The target is a DsrE family protein from Weissella soli.

Target sequence: MDVIFHIDETIKWPTVLSNLKHMNEWYKQTGTTGTIELLINGEAVEQAMKASDVNFTEMIDRNIKIAVCQNSLDQRQIAKEDLKDAVSLVVPSGVVELAIKQQQGYSYIKP

Starting nanobody, numbered sequentially rather than by an antibody scheme: QVQLVESGGGLVQAGGSLRLSCAASGSVSRINQAGWYRQAPGKQRELVAVILPRGSTIYADSVEGRSTISSDNAKNTVYLQLSSLKPEDTAVYYCNAFIELAGRPGYYDDYWGQGTQVTVSS

This is the structural model for those sequences.
Amino acid sequence: MDVIFHIDETIKWPTVLSNLKHMNEWYKQTGTTGTIELLINGEAVEQAMKASDVNFTEMIDRNIKIAVCQNSLDQRQIAKEDLKDAVSLVVPSGVVELAIKQQQGYSYIKP
Amino acid sequence: QVQLVESGGGLVQAGGSLRLSCAASGSVSRINQAGWYRQAPGKQRELVAVILPRGSTIYADSVEGRSTISSDNAKNTVYLQLSSLKPEDTAVYYCNAFIELAGRPGYYDDYWGQGTQVTVSS
């Protein structure tokens, strides 16, 4: 089962992190396999910067793939060099990534 | 198609060392994020080490200080060096990699190897 989580508002980080943790726990408890991806766009890209104290380490431990929208970075003048090392990839457009993954059978989740 | 093939496993005495290799073959443009996981009999699969796209590394507490993950982008290969091996390190070791496919720029997918057995005798 493949899932893509979406965050675009800074205030949602605690909820999104908690839901990602619980989804990973459910995968482990049930023996479910598949990709868990987090797509970050809008204002939420600010917490993907090295300067942010939002902790991404637990997502890496859980093999959660972290994707950040390039358009959202450009709108905020954030360089790729300023992103946390935990960011797996930078996609050209967040909305396109969401559409592509859903077309590939990913379940979409926006907490 | 992409395949990950692990090698370098086997039987080793406690205190010894092994180097595991994970070679990506097929339609590989680049390896983005890669890691090693292990599963001992009767246990859940657990993280051993991850190398991130920018070169930073993360290690499980159980292997920190006695393991090194590295990559060779020219060979599409990821390595795990294990030293000071203990019987508790006995497990099947799996390679994982997040790979951009050749011919589909910007398309990444997650791949797993079939595993290589590491057995540490006392």

All structures and binding effects described here, however plausible, are computed and have not been measured.

## Round 1: Y108L

Y108L, in the nanobody's CDR3, makes the modelled interaction much weaker. Y108 lies against L89 on a target strand, whereas the leucine variant cannot be placed reliably. Leucine is hydrophobic too, so the broad aromatic ring may be what matters. The starting design remains the parent.

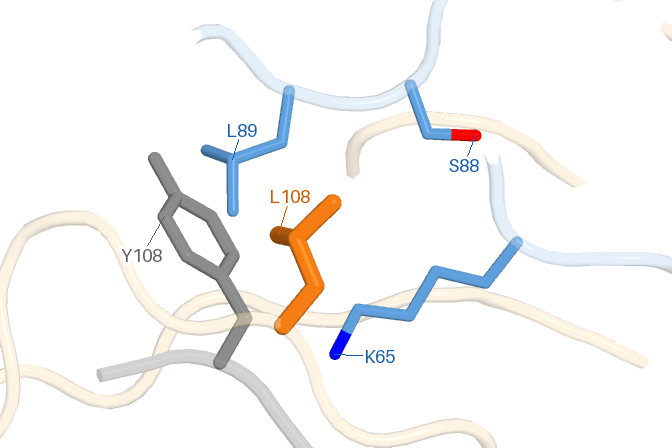
Y108L beside target K65, S88 and L89, with the old side chain gray, the new one orange and target residues blue. Each close-up shows one of several predicted models, with close polar atoms joined by dashes; the text goes by what most predictions agree on, which may be fewer bonds.

## Round 2: L52S and Y108F

With L52S and Y108F together, the modelled interaction weakens sharply, and both are discarded. In the parent, CDR2 residue L52 rests against target D85. Serine offers less packing surface there, while phenylalanine keeps the ring at 108 but lacks its hydroxyl. The variant's position is uncertain, and either substitution could be responsible.

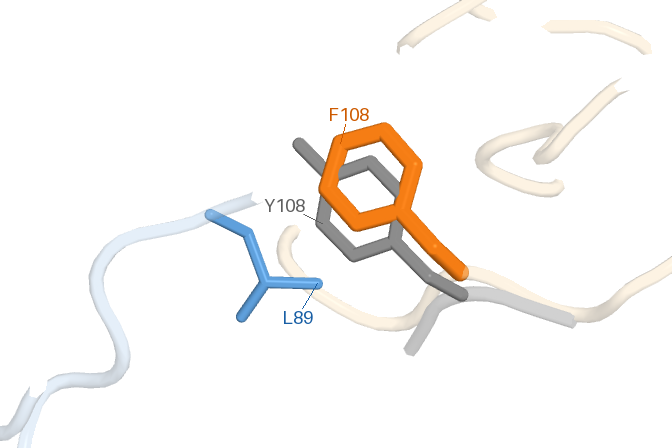
Y108F near target L89, with the variant overlaid on the parent's pose.

## Round 3: N32Y and S56H

Pairing N32Y with S56H gives a far weaker modelled interaction, so the parent stays. N32 in CDR1 hydrogen-bonds to the backbone of target S88, and S56 in CDR2 to target D85. Both small polar side chains become rings, which may not fit, though no dependable pose emerges to show this.

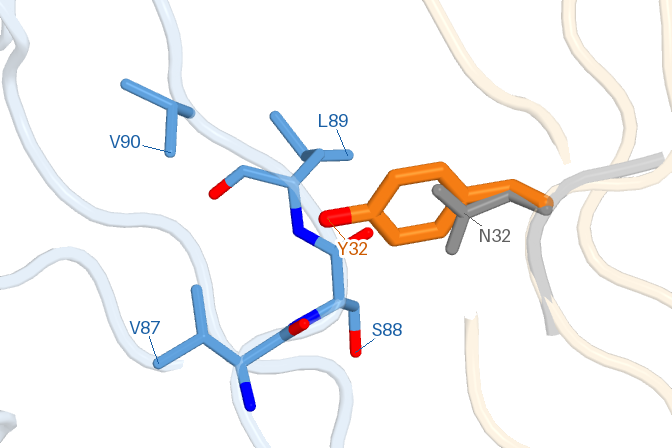
N32Y near target V87, S88, L89 and V90, overlaid on the parent's pose.

## Round 4: Q33Y

Q33Y weakens the modelled interaction and is dropped. The parent's CDR1 glutamine hydrogen-bonds to target S88. The variant has no trustworthy placement, but a rigid tyrosine probably cannot reproduce a bond made by a flexible side chain.

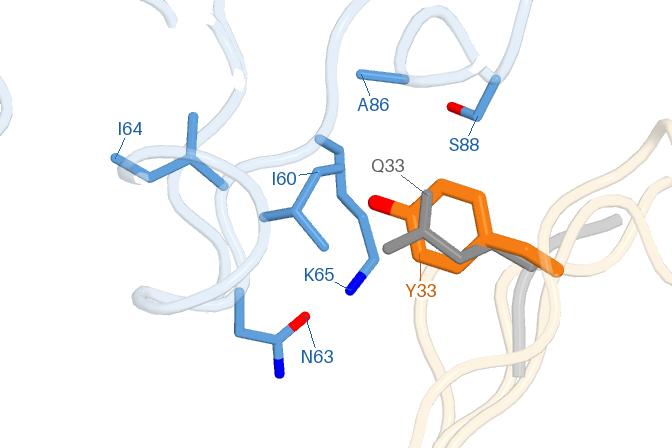
Q33Y among target I60, N63, K65 and S88.

## Round 5: R54Q

After R54Q, the modelled interaction is much weaker, and arginine is retained. This CDR2 residue sits near the like charge of target K50, but also hydrogen-bonds to the backbone of target K80. Glutamine removes the charge and shortens the side chain, leaving the pose unresolved. Arginine's contribution seems to outweigh any repulsion.

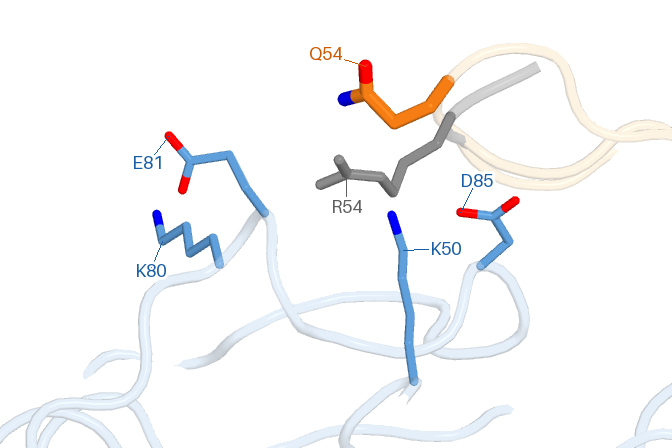
R54Q near target K50, K80, E81 and D85, overlaid on the parent's pose.

## Round 6: S56H

S56H alone greatly weakens the modelled interaction and is rejected. Serine fits against target D85 and hydrogen-bonds to it; with histidine, the complex is poorly defined, perhaps because the ring crowds that contact. This substitution could account for the loss in round 3, so the effect of N32Y remains unknown.

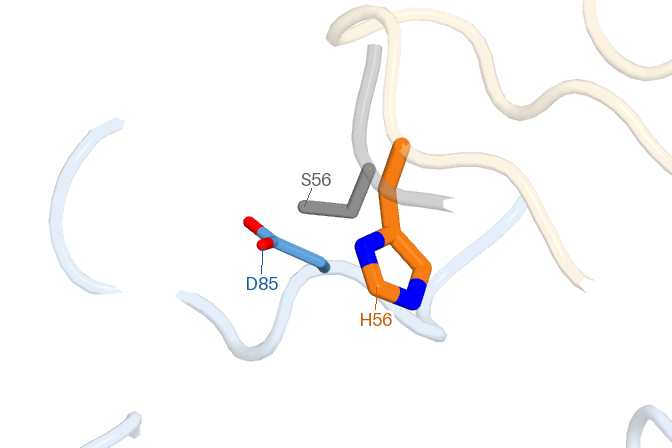
S56H beside target D85.

## Round 7: R54F and D109A

The combination of R54F and D109A yields a weaker modelled interaction, and neither is kept. Phenylalanine cannot donate arginine's hydrogen bond to the target K80 backbone, while D109 in CDR3 only grazes target Y106 in the parent. The variant docks uncertainly, and the two effects cannot be separated.

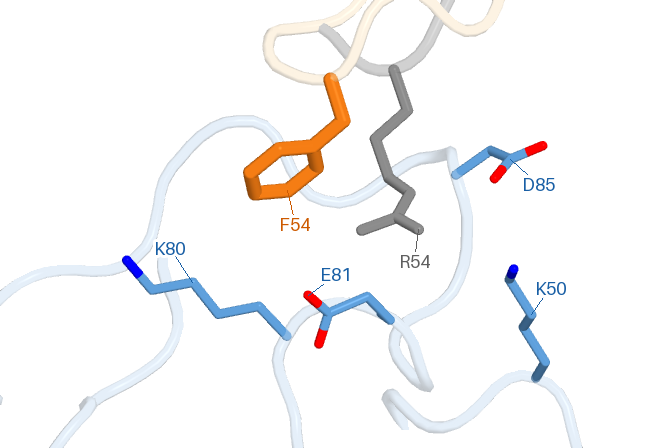
R54F near target K50, K80, E81 and D85.

## Round 8: R54G

R54G leaves the modelled interaction far weaker, so the parent is unchanged. Glycine removes the side chain that reaches the target K80 backbone and may loosen CDR2; no reliable pose results. All three replacements tried here remove the charge near target K50, yet none of those variants improves on arginine.

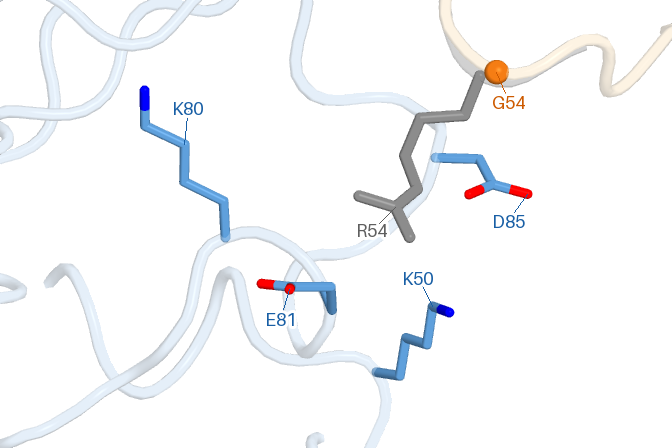
R54G near target K50, K80, E81 and D85, overlaid on the parent's pose.

## Round 9: Y108I

With Y108I, the modelled interaction gets weaker, though less so than with leucine, and tyrosine stays. The parent's contact with target L89 gives way to an uncertain arrangement. Both aliphatic replacements suggest that hydrophobicity alone is insufficient here.

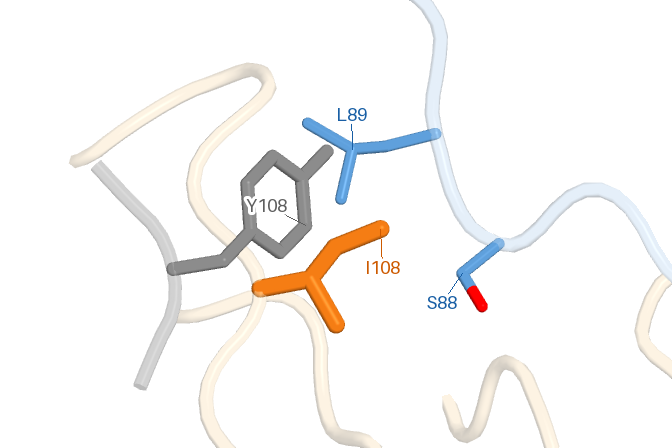
Y108I beside target S88 and L89.

## Round 10: Y107Q

Y107Q leaves the modelled interaction essentially unchanged and is not adopted. The CDR3 tyrosine leans on Q104 in a target helix, which glutamine only brushes. In this parent, that packing appears to contribute little.

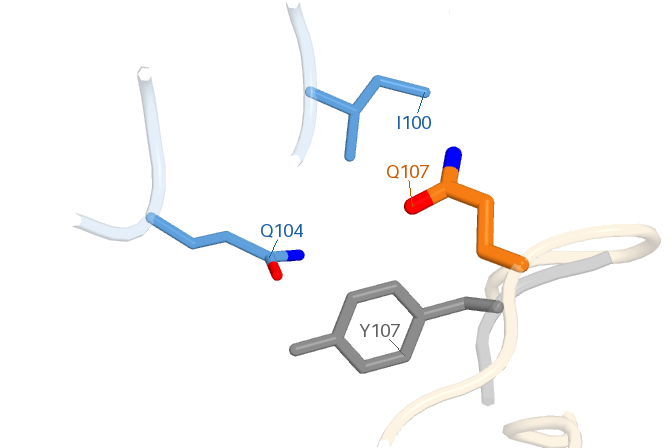
Y107Q near target I100 and Q104.

## Round 11: D110N

D110N, in CDR3, makes the modelled interaction stronger and gives a new parent. A salt bridge to target K65 is exchanged for a hydrogen bond to target T35.

Elsewhere, nanobody Q33 settles against target S88, nanobody Q44 bonds to the target K28 backbone, and nanobody R104 meets target I100. Nanobody L47, V50 and F98 lose their packing against target D61, I60 and S88, respectively. The gain may come from this wider adjustment, or from the lower cost of stripping water from a neutral amide.

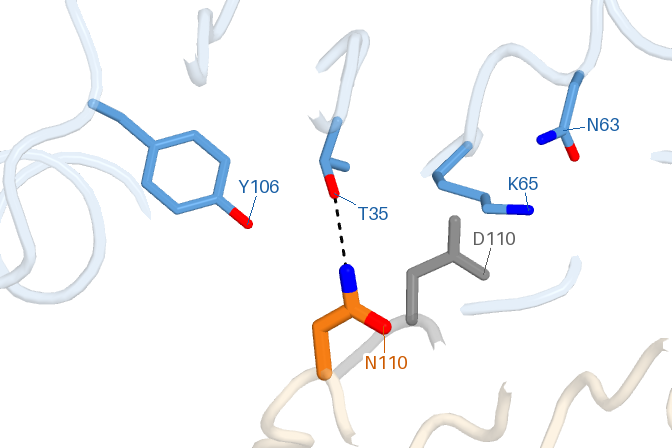
D110N among target T35, N63, K65 and Y106.

## Round 12: N96T

The modelled interaction strengthens with N96T, which is carried forward. In this parent, N96 at the base of CDR3 makes only marginal contact with target K65, and threonine is similarly marginal against target N63. These local contacts do not explain the gain. It may be indirect, since nanobody V50 regains target I60 and nanobody R54 forms a salt bridge with target D85.

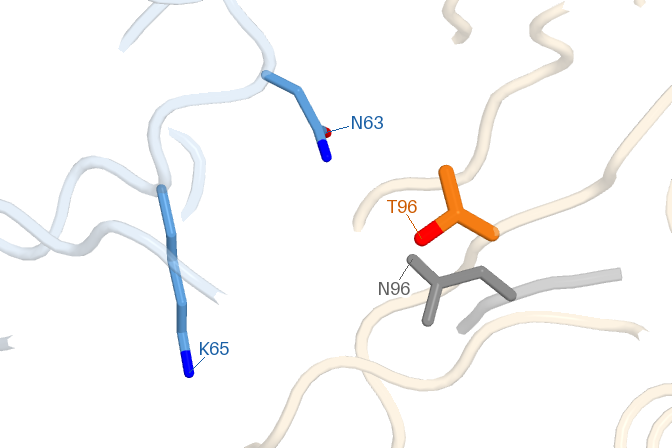
N96T near target N63 and K65.

## Round 13: F98Y

F98Y weakens the modelled interaction substantially and is set aside. The CDR3 phenylalanine nestles against target K65 and L89, but the tyrosine variant has no well-defined position. The added hydroxyl may be hard to accommodate among closely packed side chains.

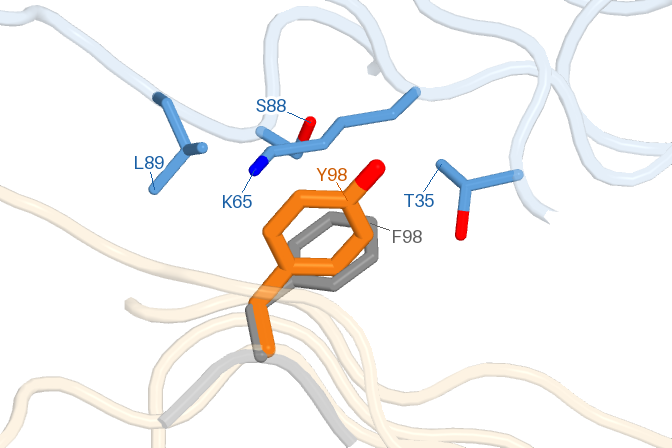
F98Y near target T35, K65, S88 and L89, overlaid on the parent's pose.

## Round 14: Y107K

Y107K produces a much weaker modelled interaction, so tyrosine is kept. In the current parent, Y107 lies against target V91, P92, V96, E97 and I100 and hydrogen-bonds to the target S93 backbone. The lysine variant cannot be positioned with confidence. Glutamine was tolerated in an earlier parent, so the loss may reflect either the ring's new, largely nonpolar surroundings or the added positive charge.

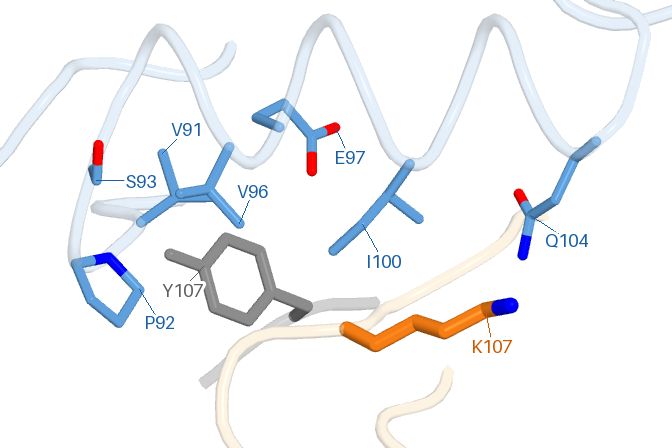
Y107K near target V91, P92, S93, V96, E97 and I100, overlaid on the parent's pose.

## Round 15: Q33E and D109E

Together, Q33E and D109E strengthen the modelled interaction, and both enter the parent. E33 preserves the hydrogen bond to target S88 and adds a salt bridge to target K65, which lost its acidic partner in round 11. E109 gives up aspartate's packing against target K101 and hydrogen bond to target Y106, and approaches the like charge of target D2.

Nanobody T96 now bonds to target N63, and nanobody Y107 contacts target K101 and Q104. Nanobody N32 loses its packing with target L89, nanobody Y37 its bond to target N63, and nanobody V50 its contact with target I60. The new salt bridge is an attractive explanation, but neither substitution is tested alone.

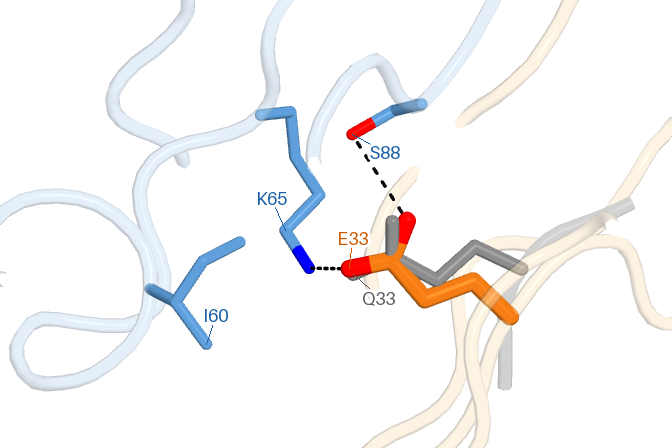
Q33E beside target I60, K65 and S88.

## Round 16: F98Y

Introduced into the updated parent, F98Y again makes the modelled interaction far weaker and is discarded. This time the ring keeps its contacts with target K65, S88 and L89, and the hydroxyl bonds to target E37. Nanobody I58 gains target I60, while nanobody Y107 loses target K101. These contacts do not explain so large a loss; burying the hydroxyl may cost more than its bond repays.

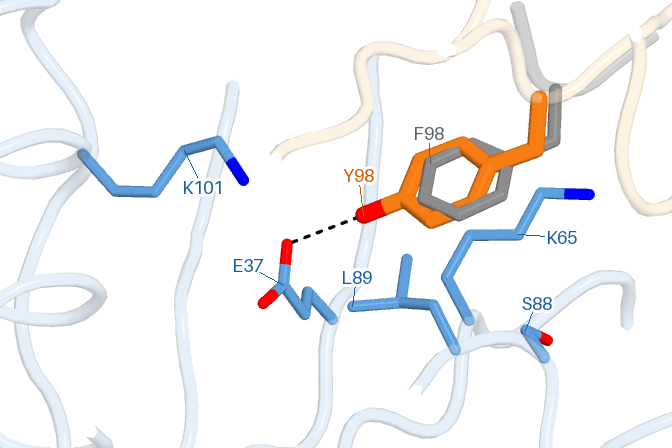
F98Y among target E37, K65, S88, L89 and K101.

## Round 17: P53S

P53S, in CDR2, gives a stronger modelled interaction and is kept. Like proline, serine sits against target S88, but it also hydrogen-bonds to the target V87 backbone. Nanobody E33 now rests against S88 too, and nanobody L52 and I58 reach target I60. Serine's ability to donate hydrogen bonds, together with a freer backbone, may help the loop settle.

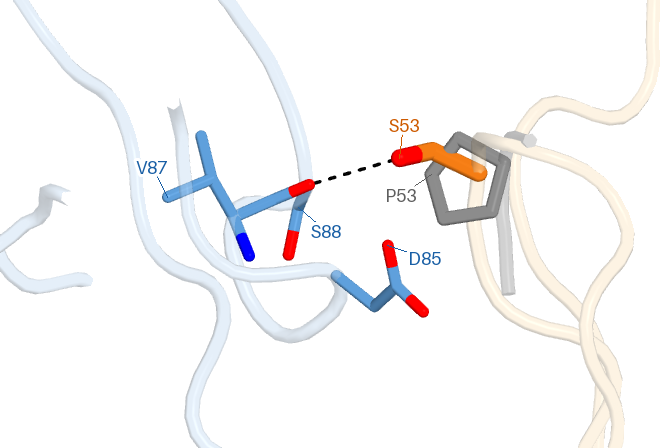
P53S beside target D85, V87 and S88.

## What the predictions favor

The best design carries Q33E, P53S, N96T, D109E and D110N. Its interface is confidently modelled, and its predicted interaction is far stronger than that of the starting nanobody.

Final sequence: QVQLVESGGGLVQAGGSLRLSCAASGSVSRINEAGWYRQAPGKQRELVAVILSRGSTIYADSVEGRSTISSDNAKNTVYLQLSSLKPEDTAVYYCTAFIELAGRPGYYENYWGQGTQVTVSS

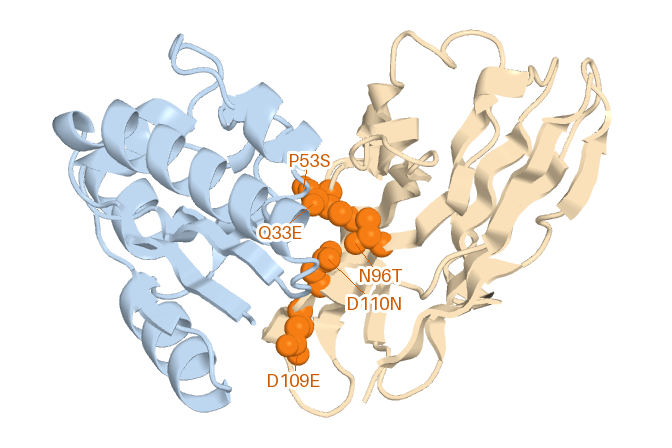
The final complex, with the target pale blue, the nanobody pale orange and side chains that differ from the start shown as orange spheres.

Along the target loop from K80 to S88, the predictions favor hydrogen bonds, many to backbone atoms. Nanobody N32, S53 and S56 supply compact polar groups, while R54 reaches the backbone of target K80 and L83 and pairs with target D85.

Around target K65 and L89, they favor phenylalanine at nanobody position 98 and tyrosine at 108. Glutamate at 33 provides the counter-charge to K65, although its benefit is seen only alongside D109E. Neutral polar residues suit positions 96 and 110, facing target N63 and T35. Nonpolar nanobody L47, L52 and I58 cover target I60, and nanobody Y107 lies along the target helix bearing I100, K101 and Q104.

In the nanobody, the predictions argue against tyrosine at 33 or 98, histidine at 56, lysine at 107, leucine or isoleucine at 108, and removing R54 merely because a like charge lies nearby.